# Changing a nanobody against a DUF4242 domain-containing protein

The target is a DUF4242 domain-containing protein from Hymenobacteraceae.

Target sequence: MKDMQVKEFVELPLVEQIKQVQDNGRYLHSRLKGWCHISLYAMGSFYAEVWLLEHCGSIALVRTFTSQKQLDPYLQTSCLENLLQQLKP

Starting nanobody, numbered sequentially rather than by an antibody scheme: QVQLVESGGGLVQPGGSLRLSCAASGFTFSEAALTWVRQAPGKGPEWIADIFYDGSTIRDDSTKGRFTISRDNAKNTLYLQMTSLKPEDTALYYCTALGYSDDDPGEPSAYRGPGTQVTVSS

Predicted structure:
Amino acid sequence: MKDMQVKEFVELPLVEQIKQVQDNGRYLHSRLKGWCHISLYAMGSFYAEVWLLEHCGSIALVRTFTSQKQLDPYLQTSCLENLLQQLKP
Amino acid sequence: QVQLVESGGGLVQPGGSLRLSCAASGFTFSEAALTWVRQAPGKGPEWIADIFYDGSTIRDDSTKGRFTISRDNAKNTLYLQMTSLKPEDTALYYCTALGYSDDDPGEPSAYRGPGTQVTVSS
């Protein structure tokens, strides 16, 4: 897997961003916010969130970040706590 | 500062038509996912239709053929064309947007307006 930088990724059209996430992303965790199901992926040098509208299942946007502080919403949910427990040896 | 303001509601007779508008500001409208939702007294919210950045739409089956969602990115305005209105369409109609604020482009957020009342009665 080539390690794409976030600067290159954010300039891609949404269709190409989704393809990069599908091809190169490693799923980490999901969360709910409002009417959205949000799936988090590790992309090597950055994280990507794919935001779906729950009622129709369509992708509304892709968000990226590099700071581990942006993982806080996943640390404060029961789903993330369960995921962390499942990842323990 | 994000604002969504609905208009075009009112009292209409059964079989009538209304066009609702949602004027938007403070976020990147053209890239946002936009939705119409309605809520009748004593009931939970009911999804009506979505329109996405590429102009594609999804509509609830119960309103199929009667309600049409559209957007005008040049005017930052979302529309809902309603026809063949029935008393059961009486509700508060509001728009939502999922996108990035102009003032804080960090995490995407969901925004909603205060709504416009539609009343279908003889």

Every structure and outcome here is a computed prediction, and none has been measured.

## 1. A33G, F52N and G106A

The starting nanobody is the first parent. Its F52, in CDR2, rests against target L53 and S58, while A33 in CDR1 and G106 in CDR3 graze target A60 and R63, respectively.

In the prediction, these changes seem to hurt binding, so the parent stays. The mutant cannot be placed reliably on the target. Trading an aromatic ring for a small polar amide may cost packing, though the other changes could share the blame.

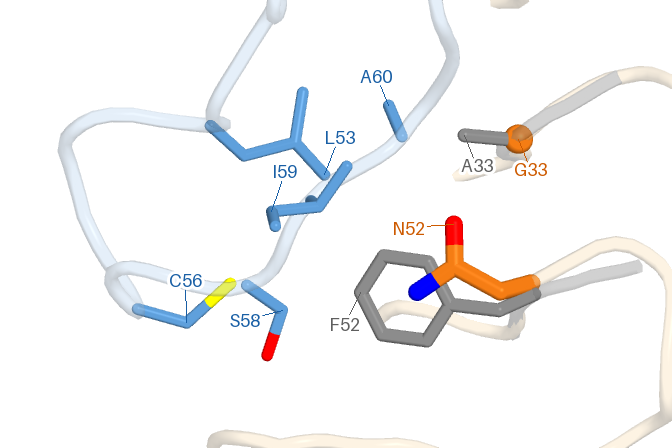
F52N and A33G laid onto the parent's pose, with old side chains gray, new ones orange, and target L53, S58 and A60 among those in blue. Here and below, any dashes link polar atoms that lie close in one sampled model; the text follows the consensus of the predictions, so the two can differ.

## 2. E31Q and G106D

Binder E31, in CDR1, has no lasting contact, and G106 only brushes target R63.

Applied to the parent, the pair is predicted to be binding-neutral and is not kept. Q31 remains uninvolved, while the backbone of D106 hydrogen-bonds to target R63. An added hydrogen bond does not guarantee a better design.

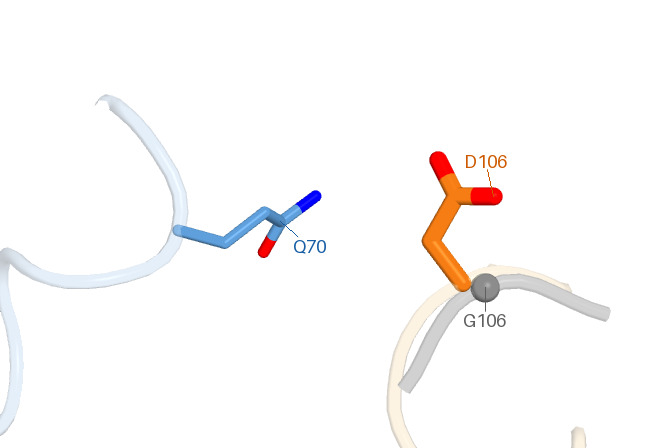
G106D with target Q70.

## 3. Y100P and A110F

Both changes fall in CDR3. Y100 lightly touches target L61, V62 and R63, and A110 has no steady partner.

Once they are introduced, the modelled interaction persists at about the same strength, and the parent stays. F110 lies against target K33, G34, W35, C36 and L53, and binder S109 hydrogen-bonds to target K33. However, P100 makes no steady contact, and binder L98 and E107 lose their packing on target C36 and R63, respectively. Gains and losses may cancel.

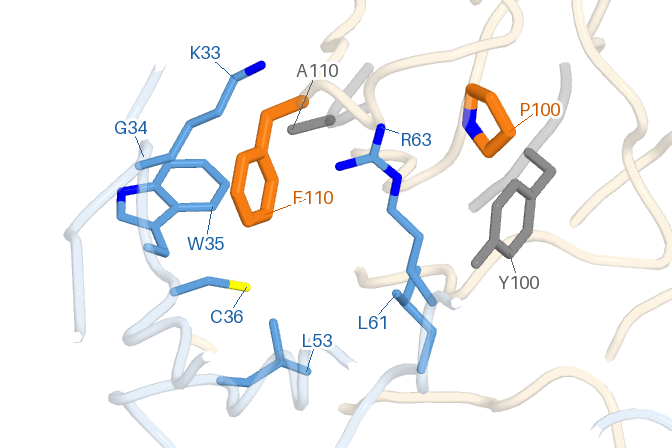
A110F and Y100P with target K33, W35, C36, L61 and R63.

## 4. G106Y and P108E

In CDR3, G106 skims target R63, while P108 nestles against target W51, L61 and R63.

If these changes enter the binder, binding is expected to weaken, so they are dropped. No dependable pose emerges. A charged, flexible glutamate plausibly suits this largely nonpolar spot less than a proline ring does, but the bulky tyrosine may also interfere.

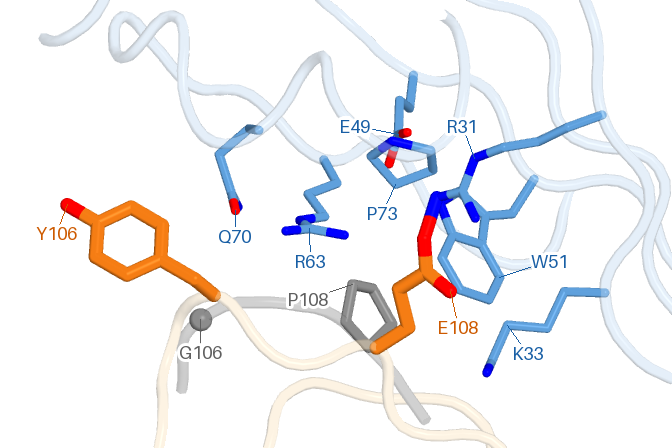
P108E and G106Y with target E49, W51, R63 and Q70.

## 5. A33W, Y100M and P108D

Binder A33 grazes target A60, Y100 grazes target L61, V62 and R63, and P108 sits on target W51, L61 and R63.

Predicted affinity for this mutant goes down sharply, and the parent stays. The binder's placement is again uncertain. This mutant and the previous one both put an acid at 108, which suggests the proline matters, although neither isolates it.

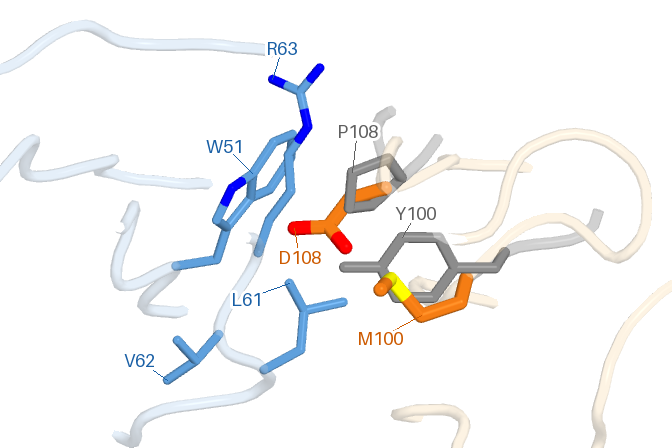
P108D and Y100M laid onto the parent's pose, with target W51, L61, V62 and R63.

## 6. P105D and G106D

Of these CDR3 neighbors, P105 has no steady contact and G106 just reaches target R63.

The pair seems to help predicted binding, and this mutant becomes the parent. The contacts do not explain why: D105 finds no partner, and D106 only brushes target R63. Attraction to the target's basic residues or altered loop flexibility may contribute. G106D brought no gain alongside E31Q, which points to P105D or the combination.

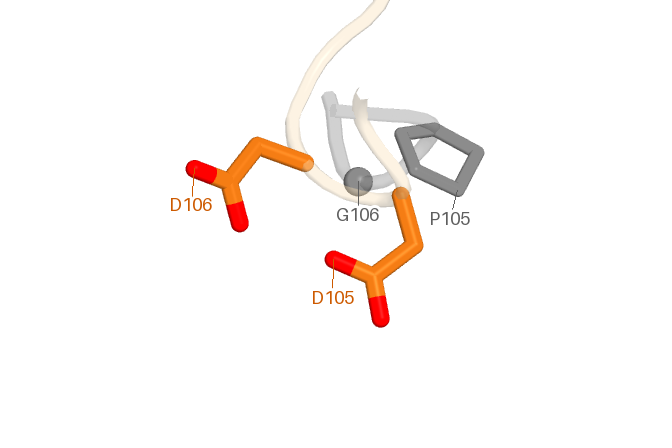
G106D and P105D, with no target residue near enough to draw.

## 7. E31M and L98Y

Binder E31 makes no steady contact, whereas L98, in CDR3, leans on target C36, W51 and L61.

Applied to the parent, these changes disfavor binding in the model and are discarded. M31 stays uninvolved. Y98 hydrogen-bonds to the backbone of target W35 and meets target C36, W51 and L53, but binder F52 loses its packing with target A60, as does E107 with target W51. The larger ring may push its neighbors out of place.

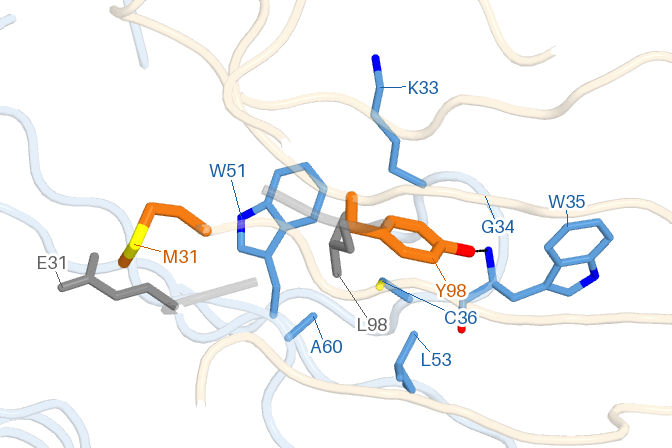
L98Y and E31M with target W35, C36, W51 and L53.

## 8. Y100P and S101D

In CDR3, Y100 lightly touches target V62 and R63, and S101 has no regular partner.

Once both changes are introduced, the computed interaction weakens, so the parent stays. No reliable pose is found. Proline removes the aromatic ring and restricts the backbone, a cost that A110F may have offset in mutant 3. S101D could equally be responsible.

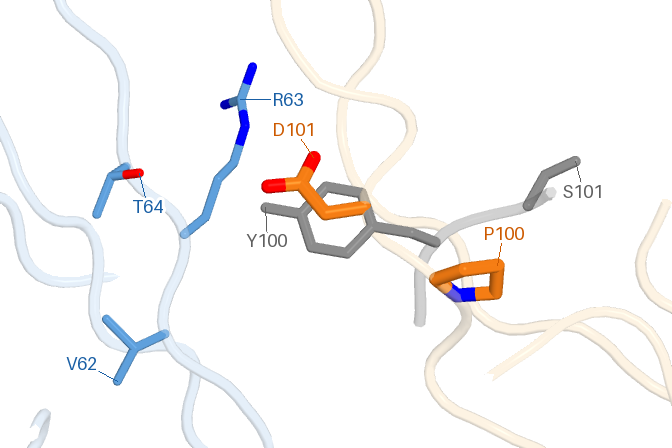
Y100P and S101D with target V62, R63 and T64.

## 9. L98V and Y100W

Binder L98 contacts target C36, W51 and L61, while Y100 skims target V62 and R63.

If the binder takes these changes, binding is predicted to improve, making this mutant the new parent. V98 fits against target W35, C36, W51 and A60, and W100 against target L61. Binder A110 now reaches target W35, although F52 and E107 lose packing with target A60 and W51, respectively. Mutant 7 shares those losses, so they alone cannot decide the outcome. The compact valine, the broad indole or both may seat the loop better.

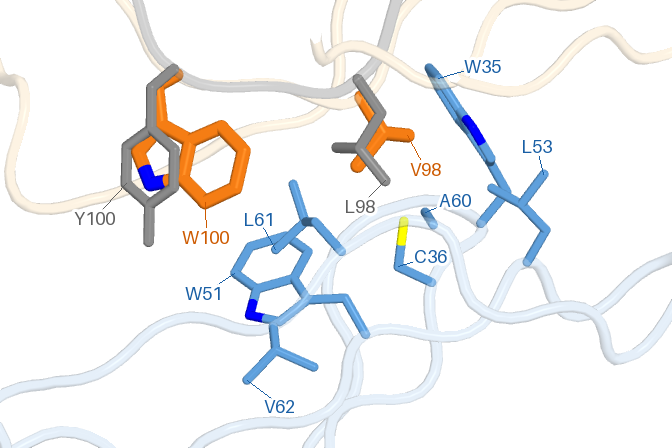
L98V and Y100W with target W35, C36, W51, A60 and L61.

## 10. E107R and S109Y

In CDR3, E107 forms a salt bridge with target K33 and lies along target R63. S109 grazes target K33 and W51.

Predicted affinity stays about the same, and the parent is retained. R107 gives up the salt bridge and puts positive charge near target R63, while Y109 finds no partner. New packing, of binder V98 on target L53 and binder W100 on target R63, may compensate.

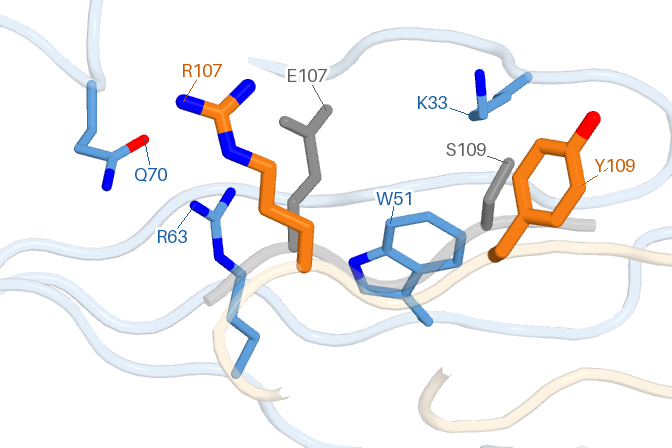
E107R and S109Y with target K33, W51, R63 and Q70.

## 11. F52L and V98L

Binder F52 covers target L53 and S58, and V98 touches target W35, C36, W51 and A60.

These changes seem to hurt predicted binding badly and are not kept. L52 only grazes target L53, S58 and I59. L98 resumes its earlier contacts, and binder E107 adds packing on target K33. Since earlier parents carried L98, losing the flat ring at 52 is the likelier cause.

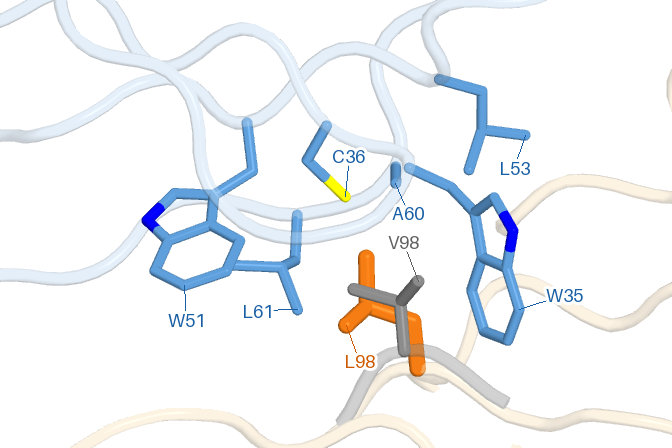
V98L with target W35, C36, W51, A60 and L61.

## 12. Y53S, V98L and W100Y

Y53, in CDR2, rests on target L14. Binder V98 meets target W35, C36, W51 and A60, and W100 meets target L61.

Applied to the parent, the set is computed to be binding-neutral, so the parent stays. S53 and Y100 make only glancing contacts, and L98 returns to target C36, W51 and L61. Binder F52 regains target A60, while E107 regains target W51 but nears the target's acidic E49.

Undoing mutant 9 thus costs little alongside Y53S, which the contacts do not clearly explain. The tolerance of V98L here adds to the suspicion of F52L in mutant 11.

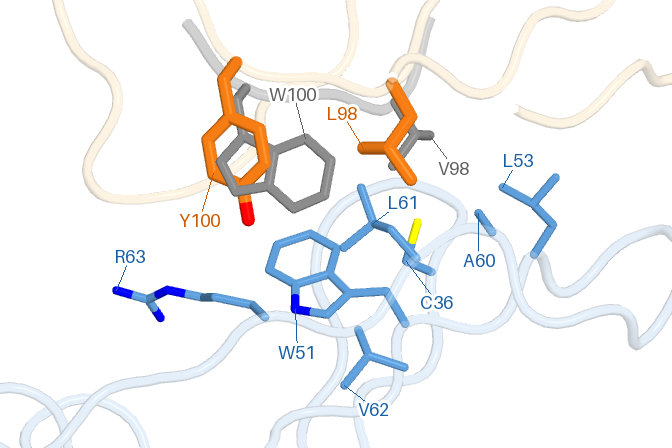
V98L and W100Y with target C36, W51, L61 and R63.

## 13. W100Y, S109G and A110P

In CDR3, W100 lies on target L61, S109 brushes target K33 and W51, and A110 touches target W35.

Once these changes are introduced, the predicted interaction strengthens greatly, and this mutant becomes the parent. Y100 packs against target L61 and V62 and hydrogen-bonds to the latter's backbone. The G109 backbone hydrogen-bonds to target K33, and P110 settles against target K33, W35 and C36.

Nearby, binder V98 trades target W35 and C36 for L61, E107 gains target W51 while approaching E49, and D106 loses a backbone hydrogen bond to target R63. A flexible glycine beside a rigid proline may let the loop follow the surface more closely, though no change is tested alone.

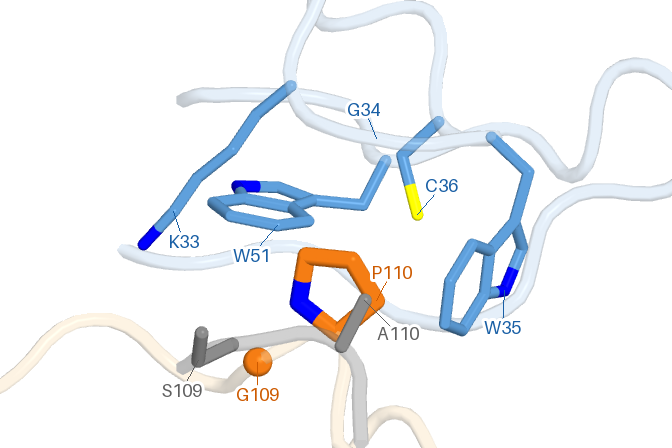
A110P and S109G with target K33, G34, W35, C36 and W51.

## 14. A33M, D105Q and E107K

Binder A33 contacts target A60, and D105 grazes target R63 and Q70. E107 now forms salt bridges with target R31, K33 and R63, lying against target W51 and near E49.

If these changes are made, binding is expected to weaken severely, so the parent stays. K107 merely brushes target K33, and Q105 has no partner. M33 reaches target L53 and A60, but binder F52 loses target L53 and V98 loses target W51. Charge reversal may cost more than in mutant 10 because this parent's glutamate is more extensively paired. Crowding by methionine is also plausible.

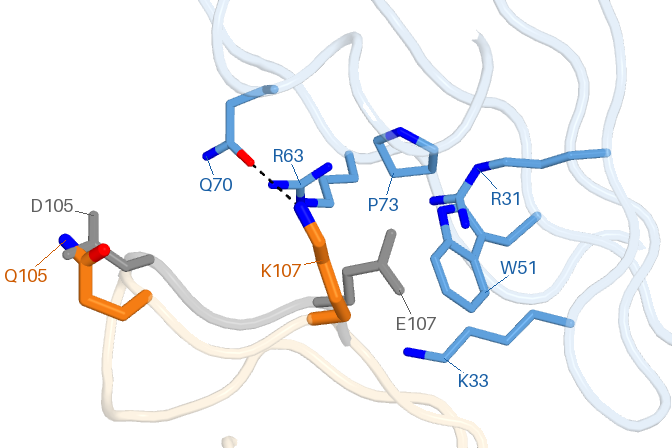
E107K and D105Q with target R31, K33, W51, R63 and Q70.

## 15. P108L and G109K

Binder P108 sits against target W51, L61 and R63, and the G109 backbone hydrogen-bonds to target K33.

Predicted affinity falls steeply, and the changes are dropped. L108 keeps the proline's partners, but K109 loses the hydrogen bond and only skims target W51. Binder V98 and Y100 come away from target L61, and Y100 also loses its packing on target V62. V98 regains target C36 and D106 its bond to target R63, evidently without compensating. The glycine and proline probably help shape the whole loop.

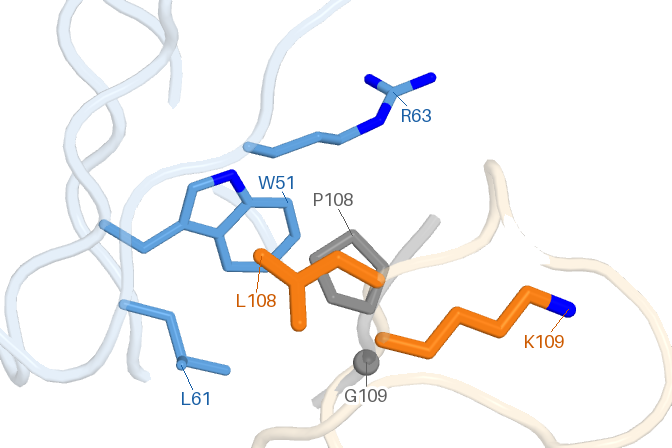
P108L and G109K with target W51, L61 and R63.

## 16. D50L, I58M and V98M

In CDR2, D50 touches and hydrogen-bonds to target H55, and I58 leans on target C56. Binder V98 contacts target W51, A60 and L61.

In the model, these changes seem to hurt binding greatly, and the parent stays. L50 cannot make the hydrogen bond and shifts to target L53. M58 moves to target S58, and M98 to target C36, W51 and L53. Binder F52 leaves target L53 and S58 for L14, while framework W47 swaps target W35 for C56. Losing the polar anchor, adding longer side chains or both may displace this face of the binder.

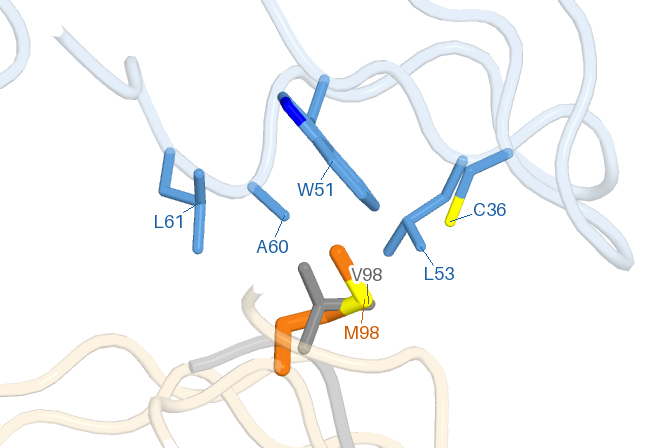
V98M with target C36, W51, L53, A60 and L61.

## The final design and what the target favors

The best design is mutant 13, which has a confidently modelled interface and is predicted to bind far better than the start. It carries L98V, P105D, G106D, S109G and A110P, with position 100 back to tyrosine.

Final sequence: QVQLVESGGGLVQPGGSLRLSCAASGFTFSEAALTWVRQAPGKGPEWIADIFYDGSTIRDDSTKGRFTISRDNAKNTLYLQMTSLKPEDTALYYCTAVGYSDDDDDEPGPYRGPGTQVTVSS

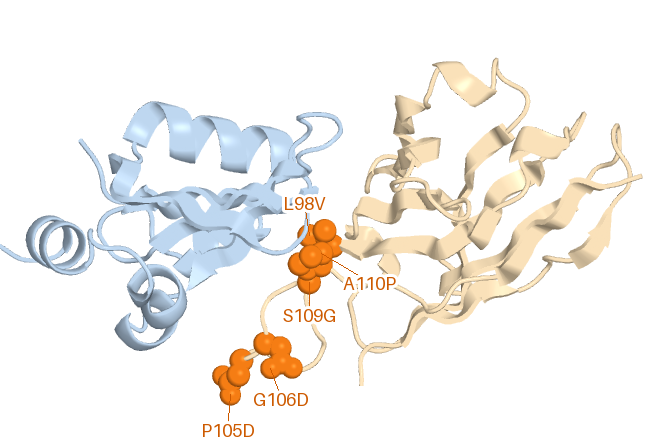
The final complex, with the target pale blue, the binder pale orange and side chains that differ from the start as orange spheres.

The predictions favor a CDR3 that fits closely over target W51 and L61. That means a compact hydrophobic residue at binder 98, valine or in some settings leucine, and an aromatic at 100. The binder's P108, G109 and P110 extend the fit to target K33, W35 and C36. Binder E107 pairs with target R31, K33 and R63, and aspartates at 105 and 106 are favored together despite little direct contact.

Elsewhere, the favored binder keeps a small A33 against target A60, an aromatic F52 on target L53 and S58, and a hydrogen-bonding D50 at target H55. Binder W47 and T96 cover target W35, and I58 meets target C56. Y53, on target L14, appears more replaceable.

The predictions argue against acids at 108, replacing P108 and G109 together, smaller side chains at 52, a nonpolar residue at 50, and larger residues at 33 or 98. Proline at 100 and positive charge at 107 appear only in neutral or poorer mutants. Because every mutant combines changes, each of these preferences remains an inference.